The target is the bacterial divalent-cation tolerance protein CutA.

Target sequence, whose residues carry no prefix: MILVATTTPDRATADAIAAALVEQRLAACVQISGPITSVYRWEGAVETGQEWLCTAKTTAERWLEVERLVTELHPYETPELIATPITHASPVYAEWLREQVAESAGRSR

Starting antibody Fv, with heavy (H:) and light (L:) chains each numbered sequentially: VH: EVQLVESGGGLVQPGGSLRLSCAASGFTISLDWMHWVRQAPGKGLEWVAATRPGSGTTTYADSVKGRFTISADTSKNTAYLQMNSLRAEDTAVYYCARSIASHIHSLHYWGQGTLVTVSS VL: DIQMTQSPSSLSASVGDRVTITCRASQSSRYKVAWYQQKPGKAPKLLIYSTSRLQSGVPSRFSGSRSGTDFTLTISSLQPEDFATYYCQQNGFPLTFGQGTKVEIK

Folding the sequences together gives this model.
């Protein structure tokens, strides 16, 4: 399981990315945090700006599809789009997460 | 075939109100972004507002914020622009446009436009 | 908000000429750009999205590029049907367009 982070220049873009990821079953959930202050270097200058942070929970198997979708939806040429491993998750949450991003509707045991 | 058909334009006095409609066919508006873009006679394009009907998210240009309201009725597959407190500078052809998921913030499909004239 | 300053405002060229239209962002910009063609009495038509990607059905003589804050639309060999006004648009909300470039064929 992975946590995927991206930052957007406005709340409407964050909302669009989050909705698309959940609706297409590429993420189980996405939290939107913000506004946040971002400090970065761009084209030779240090800039400070306001952004919104999306944190999506999904599986490693979905990474390439998540990367493609977020890159297409993102207004930036070079957006922040990174993944970190989820090293521990409660068993009930982990099962729910995997079911949300599975391609088949419903699972029987 | 994707089609967008605007209606509801006309002549209105300053301070008046008007509601524009954008009837969509060939796709479901709840899945995409719907935009309004206007063009004053002999002038360039100006973005006005956008909504994602599935999420209810809306965003507006500063020049219309507080006066215009974008909305959608997914059961009618139709987007709307409610324009209140109209001013002479709102005179323009109003286009409805669609952004698809693979082309977000790029306006792939456009309607024919509807003319709004604000004049005494 | 990012303003897009488009140049030239108009130009005349002959069939077969290479035409270049530039949009400059008002500040260092992280946003992608789209390009539109508009003929008189018609709605705009998307040519280029994501700065350099050609829209389906658009002739390959059209191309888009970026250098810093400068975005460029190029028509490699101007055709009679390319007589139109061209607009750039930056992708951040609020969306903003350049003021347009009218291309006239001699």
């Amino acid at each position: 399981m992975i946590l995927v982070a991206t930052t957007t220049p406005d709340r409407a873009t964050a909302d669009a990315i989050a909705a698309a990821l959940v609706e297409q079953r590429l993420a189980a959930c996405v939290q939107i945090s913000g506004p946040i202050t971002s400090v970065y270097r761009w084209e030779g200058a240090v800039e400070t700006g306001q952004e919104w942070l999306c944190t999506a929970k999904t599986t490693a198997e979905r990474w390439l599809e998540v990367e493609r979708l977020v890159t297409e939806l993102h207004p930036y040429e070079t957006p922040e789009l990174i993944a970190t491993p989820i090293t521990h998750a409660s068993p009930v949450y982990a099962e729910w997460l995997r079911e949300q991003v599975a391609e088949s509707a419903g699972r029987s045991r | 075939e994707v089609q967008l058909v605007e209606s509801g334009g006309g002549l209105v006095q300053p301070g008046g109100s008007l509601r524009l409609s954008c009837a969509a066919s060939g796709f479901t508006i709840s899945l995409d972004w719907m935009h309004w873009v206007r063009q004053a006679p002999g002038k360039g394009l100006e973005w006005v507002a956008a909504t994602r009907p599935g999420s209810g998210t809306t965003t507006y240009a500063d020049s219309v914020k507080g006066r215009f309201t974008i909305s959608a009725d997914t059961s009618k597959n139709t987007a709307y622009l409610q324009m209140n407190s109209l001013r002479a500078e709102d005179t323009a052809v109003y286009y409805c446009a669609r952004s698809i998921a693979s082309h977000i913030h790029s306006l792939h499909y456009w309607g024919q436009g509807t003319l709004v004239t604000v004049s005494s | 908000d990012i303003q897009m300053t488009q140049s030239p405002s108009s130009l005349s060229a002959s069939v077969g000429d290479r035409v270049t239209i530039t949009c400059r962002a008002s500040q260092s910009s992280r946003y992608k750009v789209a390009w539109y063609q508009q003929k008189p009495g018609k709605a705009p038509k998307l040519l280029i999205y994501s700065t350099s990607r050609l829209q389906s059905g658009v002739p390959s003589r059209f191309s888009g590029s970026r250098s810093g804050t400068d975005f460029t639309l190029t028509i490699s060999s101007l055709q009679p049907e390319d007589f139109a006004t061209y607009y750039c648009q930056q992708n951040g909300f609020p969306l903003t367009f350049g003021q347009g470039t009218k291309v006239e064929i001699k």

All structures and changes in binding described here are computed, not measured.

Bottom line on H:I104Y/L:K32R: poorer predicted binding. In the starting design, H:I104 in CDR-H3 rests on L73. L:K32 in CDR-L1 lies along P75, Y76 and E77 and hydrogen-bonds to the backbone of T71, H74 and P75. The mutant cannot be placed reliably on the target. Both new side chains are bulkier, so either could be crowding a close fit.

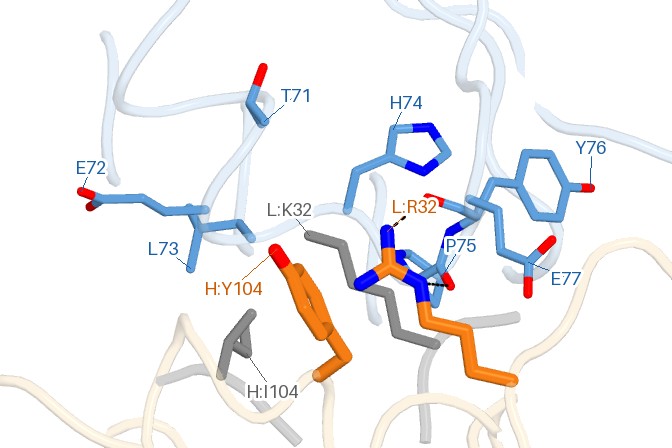
L:K32R and H:I104Y beside target residues T71 to E77, with old side chains gray, new ones orange and the target's residues blue. The close-ups each come from a single predicted structure, whose polar contacts are dashed; the discussion ignores those that don't recur across predictions.

Following H:S102H, predicted binding is greatly reduced. This CDR-H3 serine only grazes E72, and with histidine no dependable complex emerges. So faint a contact does little to explain the loss.

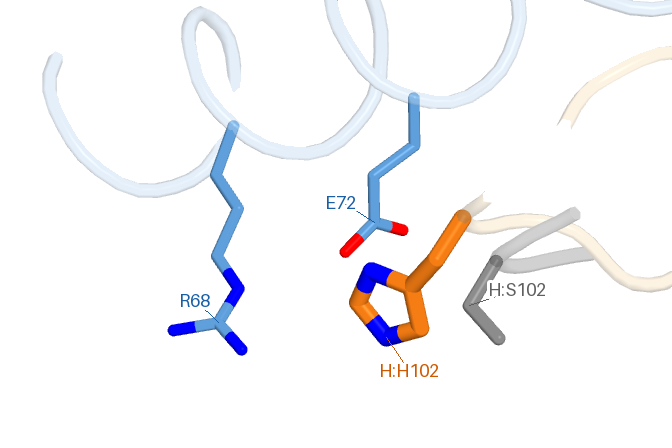
H:S102H with target residues R68 and E72.

Applied to the best design so far, H:R52Y/H:G54S is predicted to favor binding. In CDR-H2, H:R52 gives up its salt bridge with the helical residue E23, and the tyrosine settles against A16. H:S54 hydrogen-bonds to E23, where glycine had no lasting contact. H:S55 now meets D15, while L:K32 loses its bond to T71 and the framework residue L:R66 leaves E77. The pair plausibly covers a nonpolar spot on the helix while still giving E23 a partner. Both replacements are carried forward.

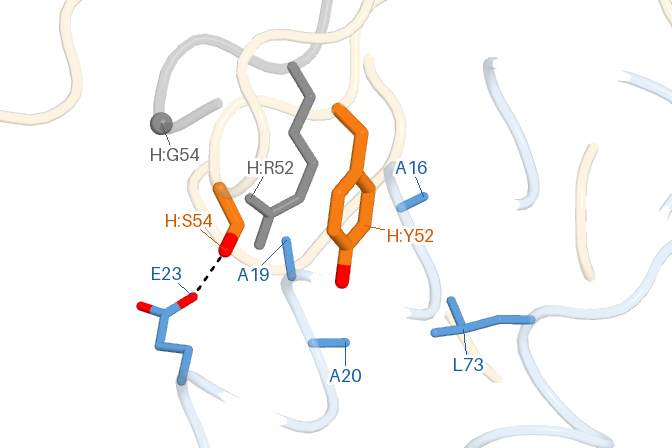
H:R52Y and H:G54S with target residues A16, A19, A20, E23 and L73.

Bottom line on H:Y52W/H:S54D: much poorer predicted binding. The tyrosine on A16 and the serine bonded to E23 are both replaced, and the binding mode becomes uncertain. Aspartate would put a negative charge beside E23, and tryptophan may be too large, but their effects cannot be separated.

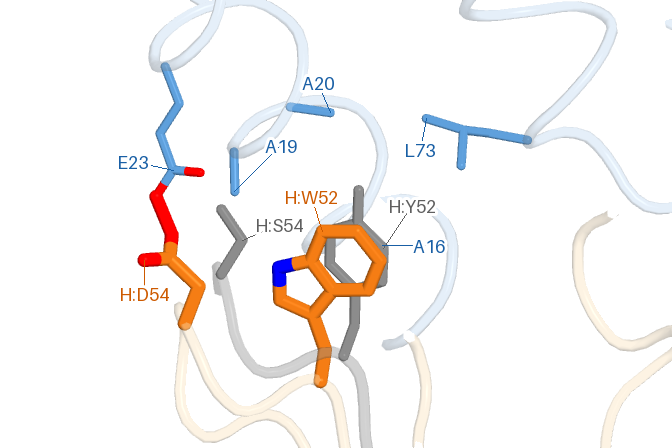
H:Y52W and H:S54D with target residues A16, A19, A20, E23 and L73.

Following H:S55N/L:K32G, binding is expected to be sharply reduced. H:S55 had touched D15, and L:K32 had lain along P75, Y76 and E77. The mutant has no trustworthy docked structure. Glycine strips away the long lysine side chain and may loosen CDR-L1, though the asparagine could also contribute.

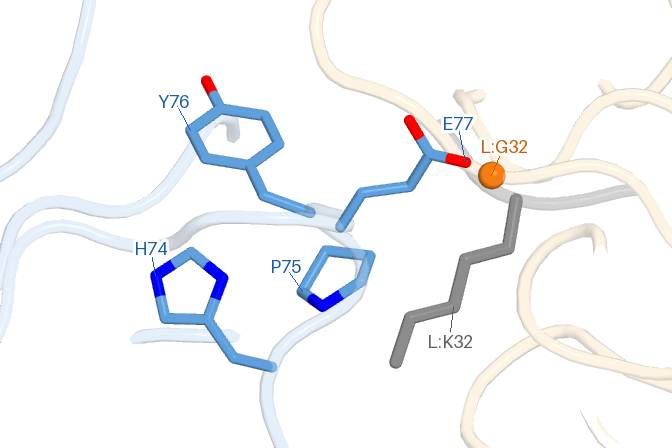
L:K32G with target residues H74, P75, Y76 and E77.

Applied to the best design so far, L:S28D/L:N91S disfavors binding in the model. L:S28 had hydrogen-bonded to E47, whereas the aspartate merely brushes W42, perhaps repelled by the glutamate. In CDR-L3, serine at 91 keeps only a trace of the asparagine's contact with P75. L:S29 loses its backbone hydrogen bond to W42 and H:S55 leaves D15. New contacts of H:T59 with A12 and H:I104 with E72 evidently do not compensate.

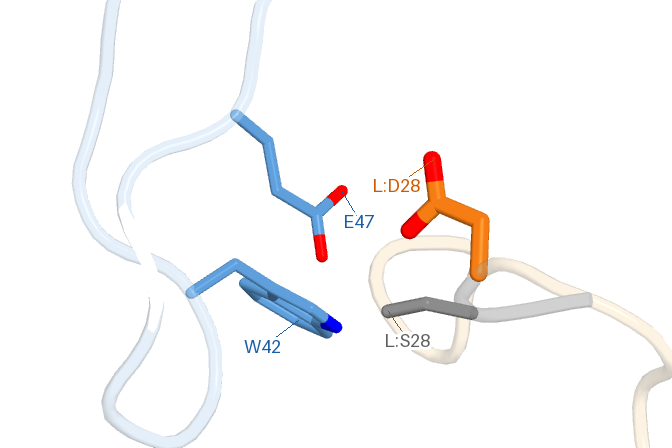
L:S28D with target residues W42 and E47.

Bottom line on H:A101S/L:S29G: far poorer predicted binding. H:A101 in CDR-H3 had scarcely reached E72 and L73, and L:S29 had made a backbone hydrogen bond to W42. The mutant's position on the target is unresolved. Glycine could in principle keep a backbone bond, so a change in the shape of either loop is a possible cause.

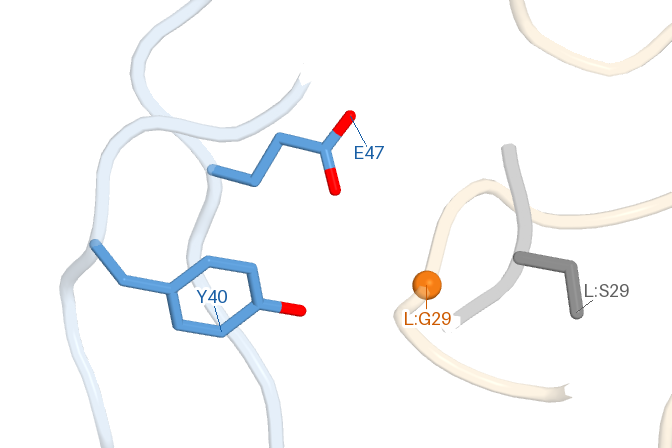
L:S29G with target residues Y40 and E47.

Following H:A101G/H:I104Y, modelled binding falls steeply. The alanine near E72 and L73 and the isoleucine on L73 are both gone, and no credible complex forms. Tyrosine at 104 has now appeared in two weaker mutants, which casts suspicion on it, although each had another replacement.

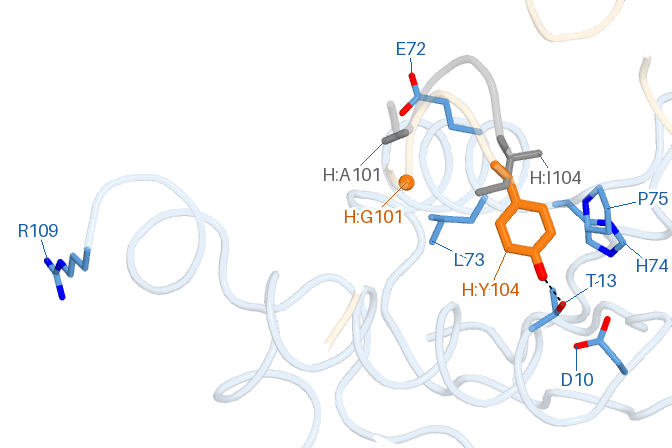
H:I104Y and H:A101G with target residues D10, T13, E72 to P75 and R109.

Applied to the best design so far, H:L31Y is predicted to disfavor binding. The CDR-H1 leucine sits at the very edge of E23, and tyrosine only skims E23 and Q24. H:S55 also loses D15. In this setting the larger ring seems to find nothing firm to rest on.

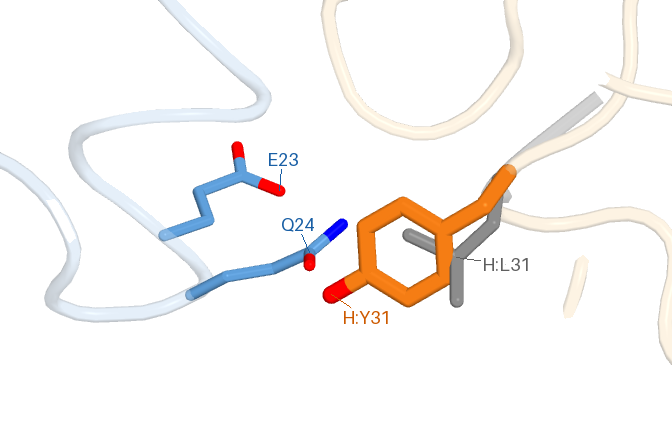
H:L31Y with target residues E23 and Q24.

Bottom line on L:N91A: greatly improved predicted binding. Alanine sits against P75, as asparagine did. A methyl group probably suits the nonpolar proline ring better than a polar amide that is costly to bury. The heavy chain's contacts shift too: H:Y52 leaves A16 to lie against E23 and hydrogen-bond to it, H:T59 gains A12, H:W33 loses A12, and H:S55 loses D15. Part of the benefit may therefore come from reseating the whole Fv. L:A91 is carried forward.

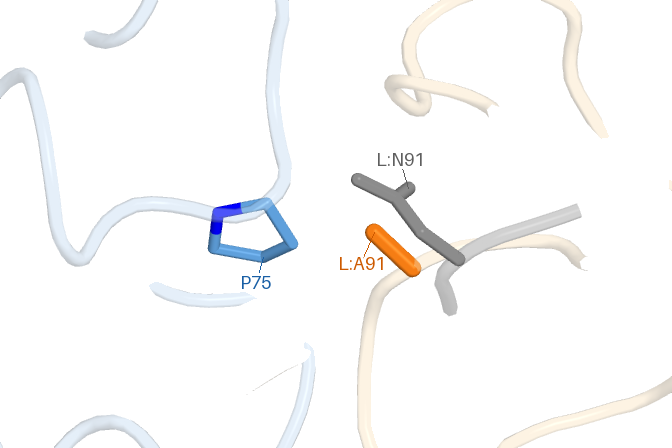
L:N91A with target residue P75.

Following H:L31Y/H:H103F, predicted binding is enhanced. H:L31 has no persistent contact in this background, and the tyrosine now lies against E23. Phenylalanine at 103 leans on E72, as histidine did. Next door, H:S102 gains a hydrogen bond to E72, along with packing and a backbone hydrogen bond to L73, suggesting a better-seated CDR-H3. Since H:L31Y alone was unfavorable earlier, the gain could reflect H:F103, the changed background, or both. Both replacements are kept.

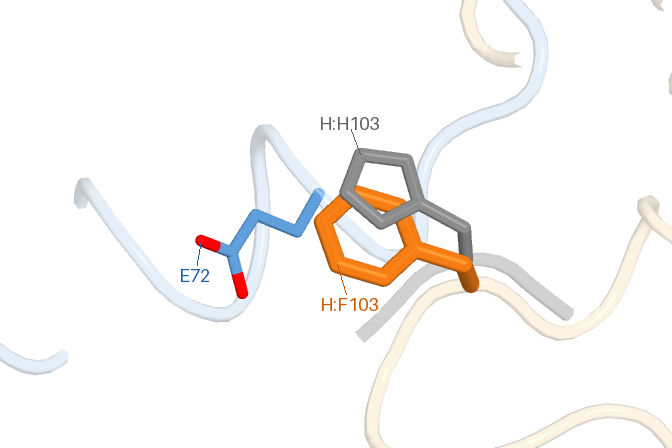
H:H103F with target residue E72.

Applied to the best design so far, H:S102R/L:R30Y strongly disfavors predicted binding. Arginine at 102 forms a salt bridge with E72, hydrogen-bonds to Q24 and touches L69. However, it loses the serine's hold on L73 and comes near the like charge of R68. L:R30 had stretched across Y40, W42 and Y76 and paired with E51. Tyrosine there hydrogen-bonds to W42, rests on W42 and E77, and keeps the backbone bond to E77, but gives up Y40, Y76 and the salt bridge. Either set of losses could outweigh the new contacts.

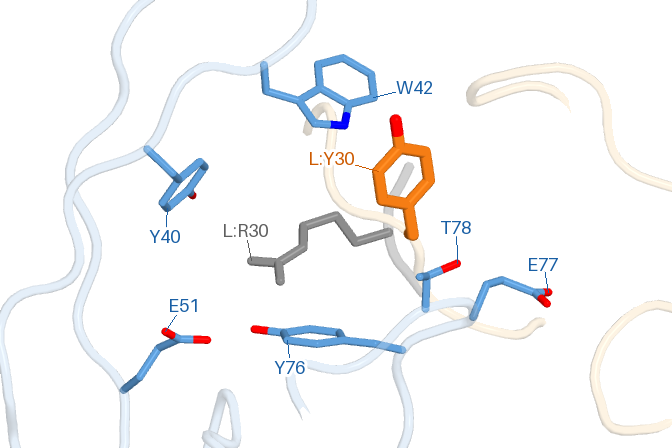
L:R30Y with target residues Y40, W42, E51, Y76, E77 and T78.

Bottom line on L:S28W/L:S29V: much poorer computed binding. Both serines had been in only glancing contact with W42, and L:S28 with E47 as well. The mutant yields no reliable arrangement with the target. This stretch of CDR-L1 may lack room for bulky or branched side chains, or may need its serines to hold its shape.

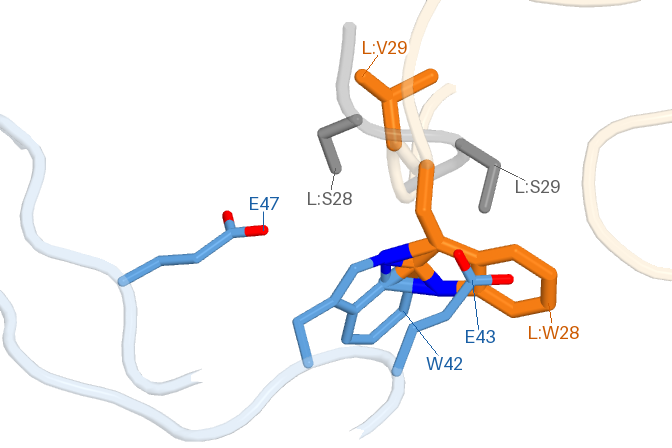
L:S28W and L:S29V with target residues W42, E43 and E47.

Following H:S102F, predicted binding is essentially unaltered. Phenylalanine loses the serine's hydrogen bond to E72, keeps the backbone bond to L73, and spreads over A20, Q24, L69, L73 and R109. Wider packing apparently offsets the lost polar contact. Size alone is thus unlikely to explain the histidine and arginine mutants, though the histidine was tried in an earlier background. Serine stays.

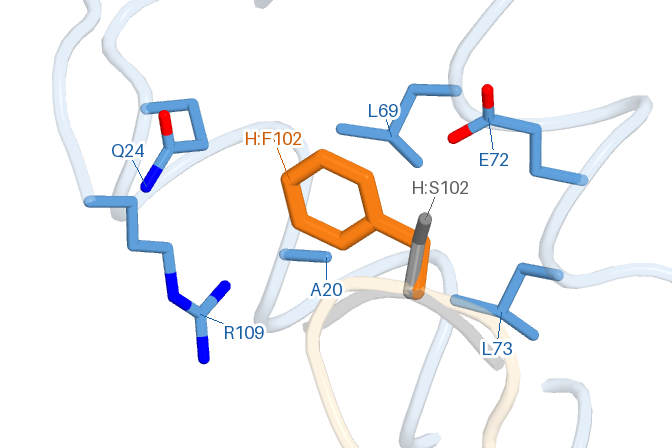
H:S102F with target residues A20, Q24, L69, E72, L73 and R109.

Applied to the best design so far, L:Y31L is expected to disfavor binding. This CDR-L1 tyrosine spans P9, P75 and Y76, while leucine reaches only P75 and Y76. A flat aromatic ring packs well against prolines, and its reach probably lets it bridge the two target loops.

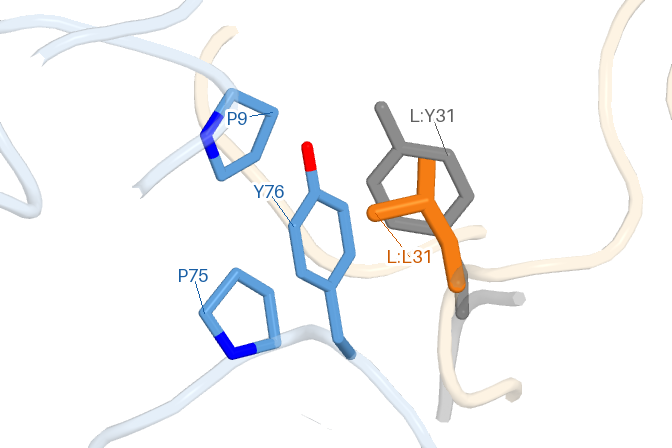
L:Y31L with target residues P9, P75 and Y76.

Bottom line on H:I104L: far poorer predicted binding. Leucine still rests on L73, but H:S102 no longer packs against that residue. The change in contacts is small for so large an effect. Isoleucine's branching close to the backbone may help hold CDR-H3 in shape, which would also fit the tyrosine mutants.

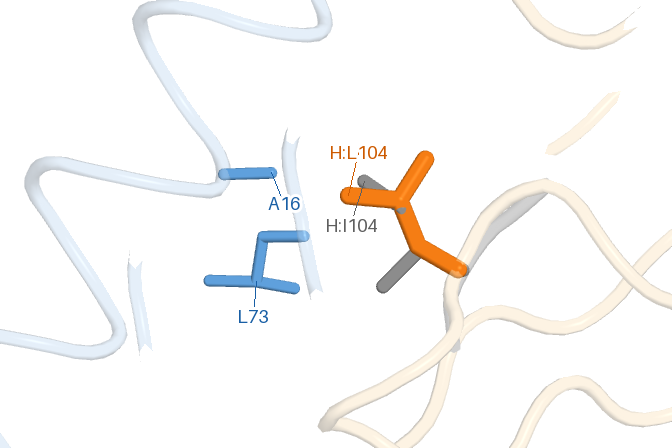
H:I104L with target residues A16 and L73.

Following H:Y52I/H:T59R, modelled binding is heavily reduced. H:Y52 had lain against E23 and hydrogen-bonded to it, and H:T59 had rested on A12. The mutant cannot be docked with any certainty. Isoleucine has no hydroxyl to offer E23, and arginine may be too long beside A12, so either could be responsible.

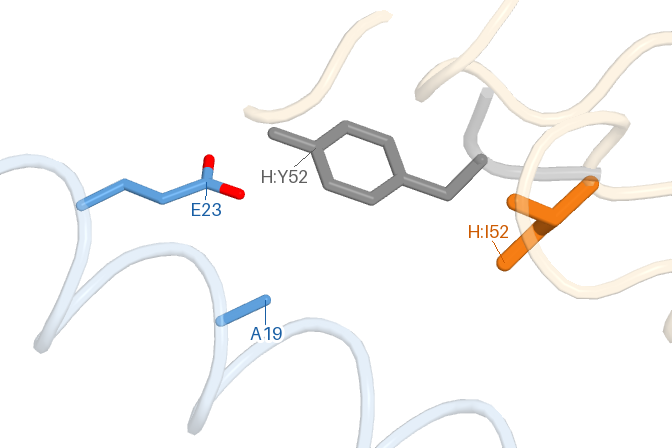
H:Y52I with target residues A19 and E23.

The best design overall carries H:L31Y/H:R52Y/H:G54S/H:H103F/L:N91A. It is predicted to bind far better than the starting design, and its interface is modelled with confidence.

Final sequence: VH: EVQLVESGGGLVQPGGSLRLSCAASGFTISYDWMHWVRQAPGKGLEWVAATYPSSGTTTYADSVKGRFTISADTSKNTAYLQMNSLRAEDTAVYYCARSIASFIHSLHYWGQGTLVTVSS VL: DIQMTQSPSSLSASVGDRVTITCRASQSSRYKVAWYQQKPGKAPKLLIYSTSRLQSGVPSRFSGSRSGTDFTLTISSLQPEDFATYYCQQAGFPLTFGQGTKVEIK

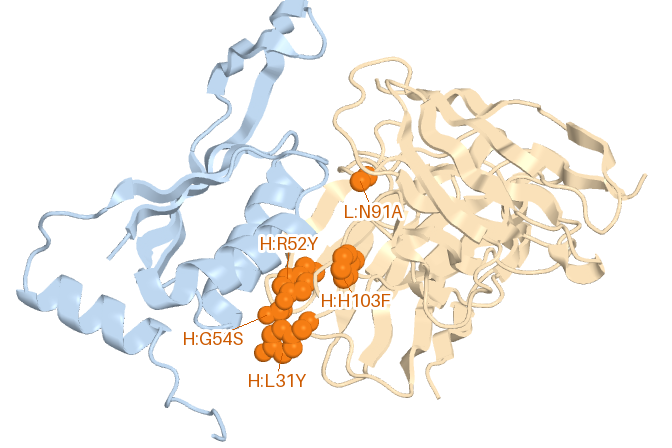
The whole final complex, with the target pale blue, the binder pale orange and the side chains that differ from the start as orange spheres.

On this target, the predictions favor a close fit around the loop from H74 to E77. That means a small nonpolar L:A91 against P75, an aromatic L:Y31 bridging P9, P75 and Y76, and L:K32 running along the loop and bonding to its backbone. L:R30 supplies a long, positive side chain that crosses Y40, W42 and Y76 and pairs with E51, while L:T51 bonds to E77 and L:R66 pairs with E43.

At E72 and L73, the predictions favor isoleucine at H:104, with serine or phenylalanine at H:102. H:F103 leans on E72, and H:H105 bonds to T13 and the backbone of L73. On the helix from A12 to E23, the favored arrangement offers E23 neutral hydroxyls from H:Y52 and H:S54, with H:Y31 alongside. H:W33, H:T57, H:T59 and L:F93 cover the patch formed by D10, A12, D15 and A16.

The clearest replacements to avoid are leucine at H:104 or L:31 and histidine at H:102, each predicted to weaken binding on its own. Evidence from paired replacements is less certain, but it argues against acidic residues facing E23 or E47, bulk at L:28 and L:29, glycine in the contacting parts of CDR-L1 and CDR-H3, and giving up L:R30 or L:K32.